# Mutating a nanobody against ribonuclease VapC

The target is ribonuclease VapC from Actinomycetes: MLVVDTNVLVYAAHVGSAHHAVTARWLEDTVKGPQVLAVPWVAALGFLRITTNPRVFAEPFTTDEALTALDAWLAHPGVTVPQPTTRHPQVLAGLLRESGTAGNLTTDAHIAALAVEHGAEVATFDRDFARFGVRVVVPGEG

The starting nanobody, numbered sequentially rather than by an antibody scheme: QVQLVETGGGLVQPGGSLRLSCTASGFISFFALMTWYRQAPGKQRELVAVIFSGNGITNYTDSVRGRFTISRDNTKNMVYLQMNSLKPEDTAVYYCNVNKSESWGQGTQVTVSS

Predicted structure:
Amino acid sequence: MLVVDTNVLVYAAHVGSAHHAVTARWLEDTVKGPQVLAVPWVAALGFLRITTNPRVFAEPFTTDEALTALDAWLAHPGVTVPQPTTRHPQVLAGLLRESGTAGNLTTDAHIAALAVEHGAEVATFDRDFARFGVRVVVPGEG
Amino acid sequence: QVQLVETGGGLVQPGGSLRLSCTASGFISFFALMTWYRQAPGKQRELVAVIFSGNGITNYTDSVRGRFTISRDNTKNMVYLQMNSLKPEDTAVYYCNVNKSESWGQGTQVTVSS
Repeated sequence: MLVVDTNVLVYAAHVGSAHHAVTARWLEDTVKGPQVLAVPWVAALGFLRITTNPRVFAEPFTTDEALTALDAWLAHPGVTVPQPTTRHPQVLAGLLRESGTAGNLTTDAHIAALAVEHGAEVATFDRDFARFGVRVVVPGEG
Repeated sequence: QVQLVETGGGLVQPGGSLRLSCTASGFISFFALMTWYRQAPGKQRELVAVIFSGNGITNYTDSVRGRFTISRDNTKNMVYLQMNSLKPEDTAVYYCNVNKSESWGQGTQVTVSS
């Protein structure tokens, strides 16, 4: 199981992204392979917010385009939505205490906590996810 | 980089039908959104229909829902727009796009007139 960060979804979907081609190909190969791709709601919401934002993209997605992409990903048999367990508050608190901060790291710690609870790796371009003691997979790097 | 070529436009009477084709060259991922837009003179380009490349999930703007059908040939990197029950308000240049590419084709003119 691979829990995806927001940046993986954004880069795969919008051609204006710096890593689009490698991420789109990696994502296709991953869902055709043996691994389950886990899309947490926080990453899905981040995708909707970022891809529709004209301050981020000169040609943003319309709401209907972004929702169509999300519907299609969630309908794919190789994709699941990881749910927090009853241990999530304790796992999250442990990750934040070990990193010594919260603030801007709160969402990343939540994604890392989901990965811990499901025995999963995190797919992201942010190598600093390793600070939470999770294995990081960077799309396009072997 | 994706290159796009639109074909199939023409002059048609109200109530008629046309089928537009879009050929896309270059890499098109399983997760690509393929879209049809249209632009009437003096207006902004507007969304008509969208299809998700991998599983064929579609959406349409309300003014064309039930009359237009977007489809894709998974083996040829082609997307189609079947336009039925055409109205004068459908008159526009029609463009296709992939994942909001900044590269646009020339478009294809659709004119619905008596």

All structures and binding effects here are computed predictions, not measurements.

## Trial 1: I28->T, F30->M, I57->S

In the binder's CDR1, I28 has no steady partner, while F30 lies against target E28 and H76. CDR2's I57 rests on target A72. Computed binding is about unchanged, so the starting design stays. M30 keeps E28 but loses H76, and T28 and S57 only graze the target.

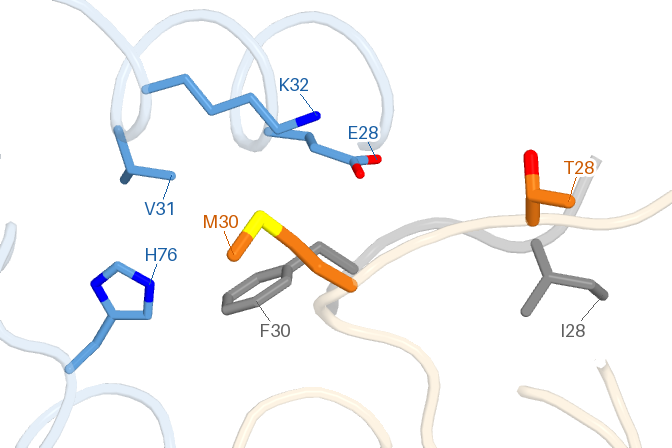
F30->M and I28->T near target E28 and H76, with old side chains gray, new ones orange and target residues blue. Throughout, dashed lines are the polar contacts of just the one model drawn; only those that persist from model to model count as bonds in the text.

## Trial 2: F30->M

Only F30 changes, giving up its ring against target E28 and H76. The result is a predicted gain, and M30 is kept. Methionine touches both residues, though the backbone hydrogen bond to E28 drops out. A flexible chain may fit here more easily, a benefit the other mutations in trial 1 perhaps masked.

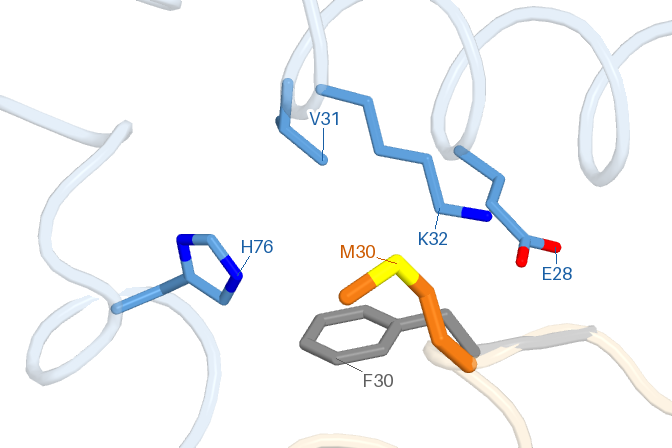
F30->M beside target E28, V31 and H76.

## Trial 3: I57->V, K100->Q

I57 touches target A72. CDR3's K100 lies against target H14 and F61, hydrogen-bonds to the P60 backbone and forms a salt bridge with E65. Computed binding goes down, and neither mutation is kept. V57 still reaches A72, while Q100 retains only F61 and a hydrogen bond to E65. Losing the charge pair may matter, but the mutations are not separated.

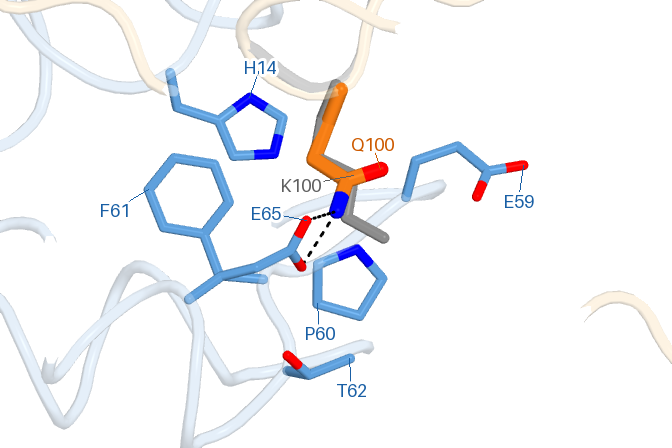
K100->Q among target H14, P60, F61 and E65.

## Trial 4: K100->G

The same lysine loses its whole side chain, and with it the salt bridge to target E65. The predicted gain is large, making this the best design so far. G100 only brushes the target's loops, while binder E102 now meets target A58. Glycine plausibly relieves crowding or lets CDR3 bend, which could outweigh the lost contacts.

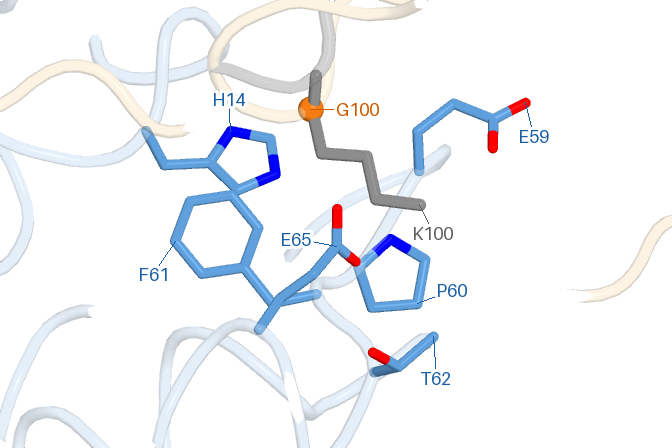
K100->G among target H14, P60, F61 and E65.

## Trial 5: T58->S, N99->G

T58 in CDR2 has no stable contact, and N99 in CDR3 shares a backbone hydrogen bond with target V15. By the model, this variant is more likely to bind, and both mutations carry forward. G99 preserves the bond and S58 skims target T68. Binder V98 and I57 pick up target V15 and D71, respectively. A suppler CDR3 could explain it, though either mutation may contribute.

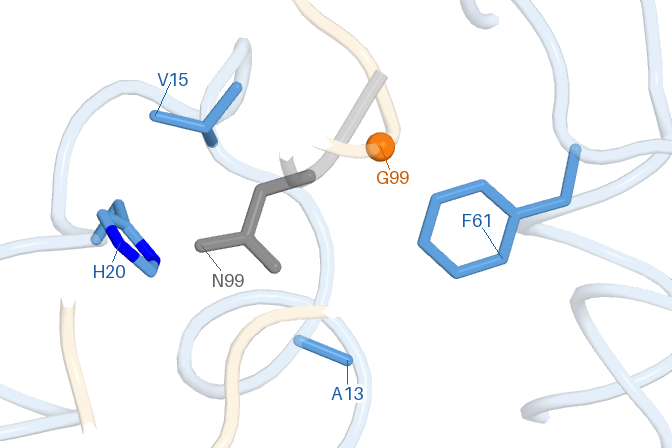
N99->G near target A13, V15 and F61.

## Trial 6: G99->V

A branched side chain goes onto G99, whose backbone bonds to target V15. Computed binding falls sharply, so glycine stays. V99 presses on target F61 and E65, but the V15 bond disappears and binder E102 leaves target A58. The side chain probably pushes the loop out of register.

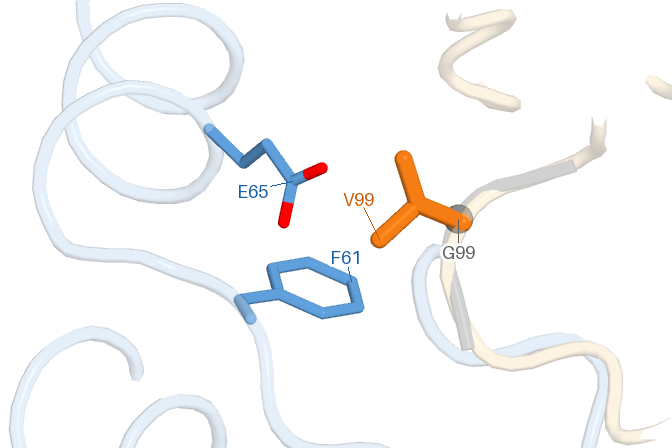
G99->V beside target F61 and E65.

## Trial 7: F52->W, G100->H

CDR2's F52 sits on target A72 and W73, while G100 lightly touches the target loops around V15 and F61. The pair brings a large predicted loss and is dropped. W52 adds target A69, and H100 hydrogen-bonds to target E59, P60 and E65, yet binder V98 and E102 lose their hold on V15 and A58. Histidine may displace CDR3, although tryptophan could share the blame.

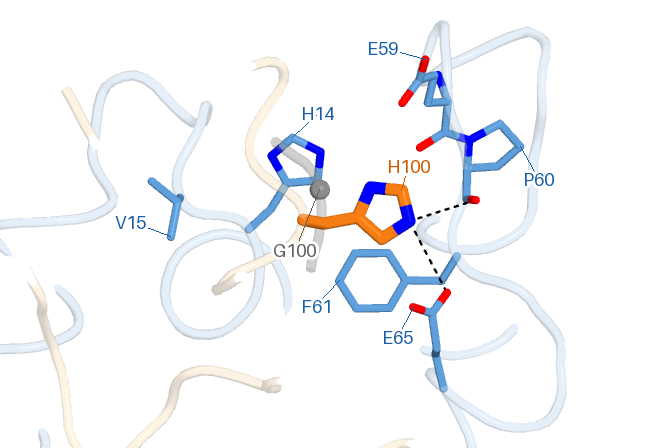
G100->H among target E59, P60, F61 and E65.

## Trial 8: S101->V

S101 in CDR3 just grazes target V15 and E59. With valine there, the model rates the design less likely to bind, and serine remains. V101 sits more fully on V15, so the contacts do not explain the loss.

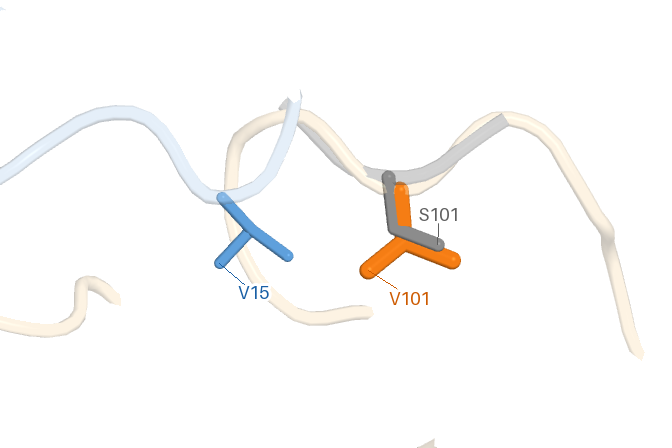
S101->V next to target V15.

## Trial 9: G99->L

Leucine replaces G99, the backbone partner of target V15. A large predicted loss follows, and the mutation is discarded. Like valine, L99 trades that bond for contact with target F61 and E65. Binder L33 loses both of those residues, suggesting that leucine competes for occupied space.

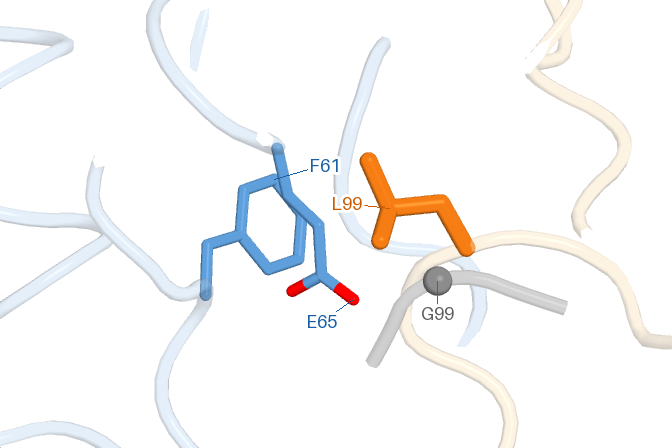
G99->L beside target F61 and E65.

## Trial 10: I57->F, V98->P, G100->P

I57 rests on target D71 and A72, V98 on target V15, and G100 skims the nearby target loops. Computed binding goes far down, and none is retained. Binder F57 adds target T68, P98 keeps V15, and P100 presses against target E59 through F61 and E65. Two prolines may stiffen CDR3 unfavorably, but no mutation is isolated.

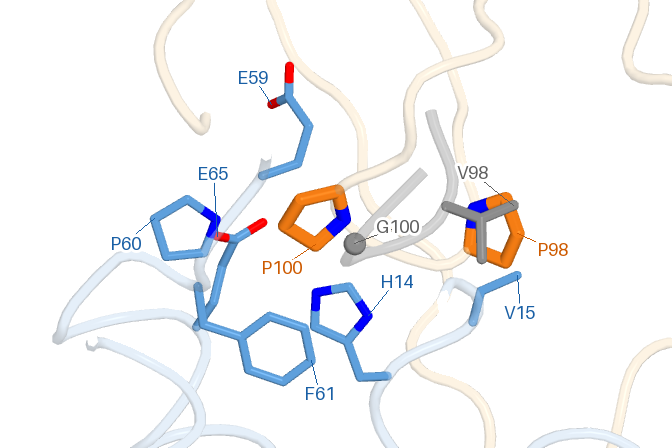
G100->P and V98->P near target V15, E59 and F61.

## Trial 11: F52->N, S53->V, N55->T

In CDR2, F52 touches target A72 and W73, S53 has no steady partner, and N55 hydrogen-bonds to the A72 backbone. Computed binding goes up, and all three join the best design so far. N52 and T55 lie against A72, without the W73 contact or the hydrogen bond, and V53 remains unengaged. Framework Y37 gains packing against target E65, but the contacts offer no clear explanation.

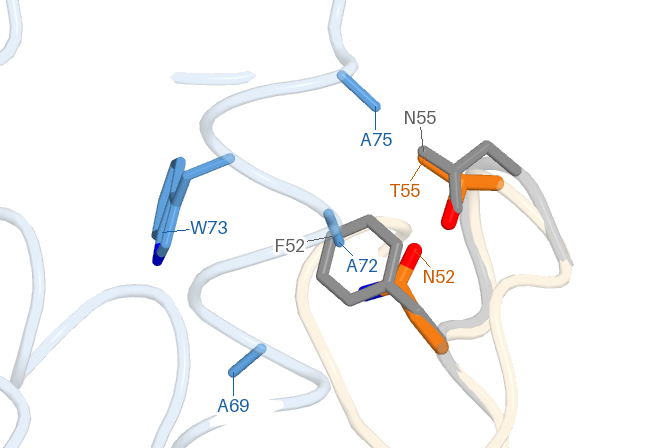
F52->N and N55->T near target A72 and W73.

## Trial 12: F27->G, N52->K, G99->L

CDR1's F27 brushes target R25, N52 rests on target A72, and G99 bonds to target V15. This variant is far less likely to bind, by the model, and is set aside. The binder cannot be placed reliably, so its contacts are unknown. Trial 9 suggests that L99 alone could account for the loss.

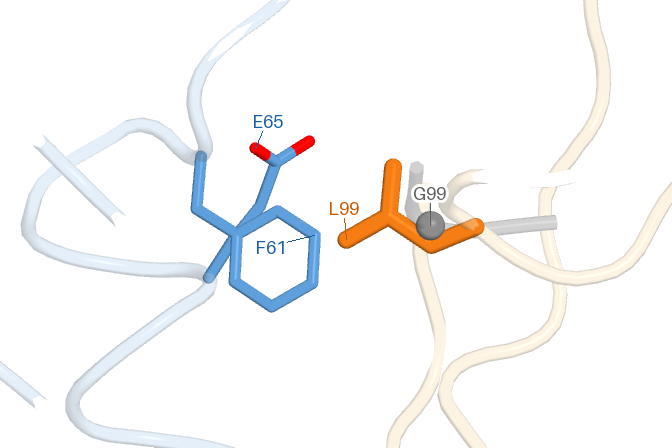
G99->L with target F61 and E65.

## Trial 13: M30->L

M30, lying against target E28, becomes leucine. Predicted binding holds roughly level, so methionine stays. L30 keeps that contact and adds a backbone hydrogen bond to E28, which binder S29 also bonds to. Either aliphatic side chain seems adequate here.

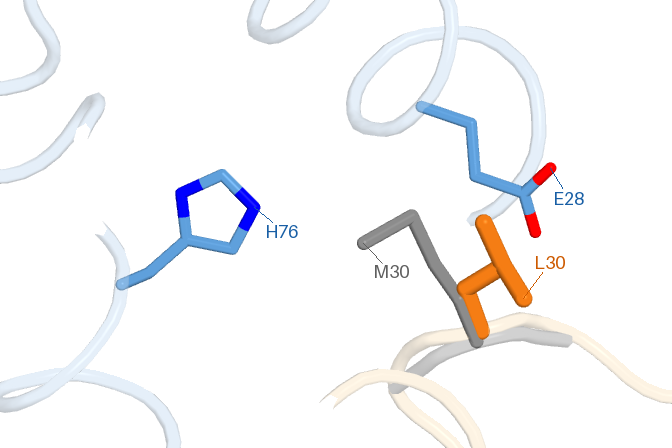
M30->L beside target E28 and H76.

## Trial 14: G99->Q

This time G99, with its backbone bond to target V15, receives a long polar side chain. Computed binding drops steeply, and glycine is retained. Q99 meets target F61 and hydrogen-bonds to E65, but the V15 bond is gone again. Since asparagine kept that bond, the problem is probably shape more than polarity.

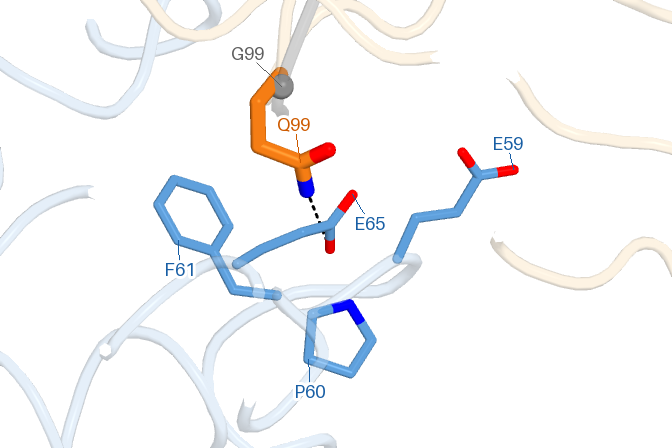
G99->Q near target F61 and E65.

## Trial 15: I57->R

Arginine replaces I57, which now leans on target D71. There is little predicted change, and isoleucine stays. R57 forms a salt bridge with D71 and reaches target A72 and A75. The cost of desolvating and ordering arginine may cancel these additions.

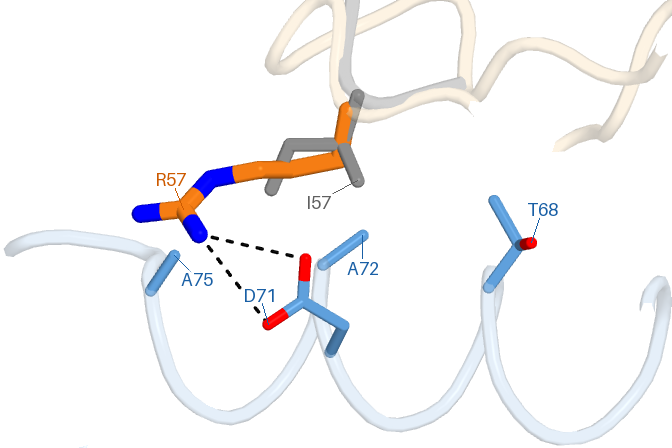
I57->R beside target D71, A72 and A75.

## Trial 16: G100->Y

G100, in only light contact with the target's loops, becomes tyrosine. The predicted loss is large, and the mutation is not kept. Y100 lies against target H14, F57 and E59 through F61, while binder E102 loses target A58. This single mutation supports the idea that bulk here unseats CDR3.

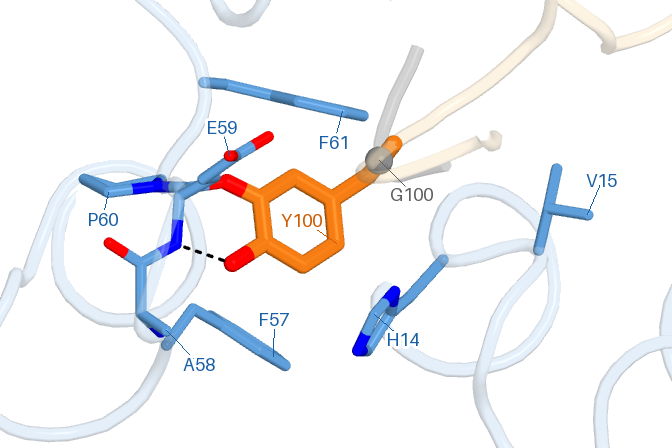
G100->Y among target H14, F57, E59 and F61.

## What the predictions favor

The best design overall comes from trial 11: QVQLVETGGGLVQPGGSLRLSCTASGFISMFALMTWYRQAPGKQRELVAVINVGTGISNYTDSVRGRFTISRDNTKNMVYLQMNSLKPEDTAVYYCNVGGSESWGQGTQVTVSS

It carries F30->M, F52->N, S53->V, N55->T, T58->S, N99->G and K100->G. Its interface is confidently modelled, and it is predicted to be far more likely to bind than the start.

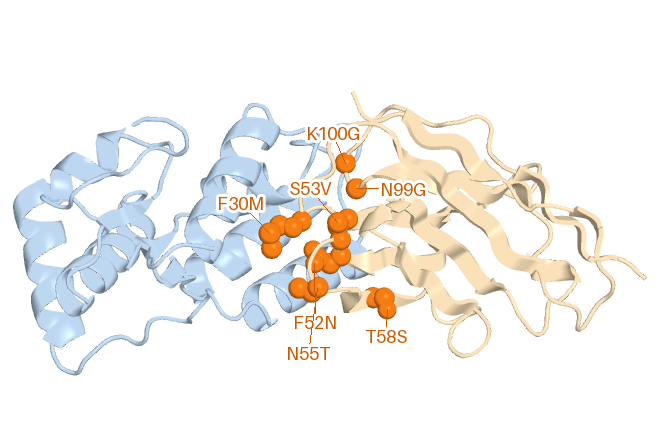
The final complex, with the target pale blue, the binder pale orange and side chains that differ from the start as orange spheres.

On the target's helices, the predictions favor mostly nonpolar packing. Binder F31 covers target L27, E28, V31 and W73, while binder L33, T35, L47 and V50 surround target E65, which accepts a hydrogen bond from Y37. These positions are never varied, so their importance is inferred from contacts. Binder position 30 suits methionine or leucine. Compact N52 and T55 work against target A72, at least alongside V53, and position 57 accepts isoleucine or arginine against target D71.

Against the target's loops, the predictions favor glycine at binder positions 99 and 100, with a backbone bond from 99 to target V15, V98 resting on that same valine, and E102 against target A58 and E59. Serine is preferred to valine at 101. Avoid bulky side chains at 99 and 100, and probably prolines in this loop: they can add contacts while computed binding falls.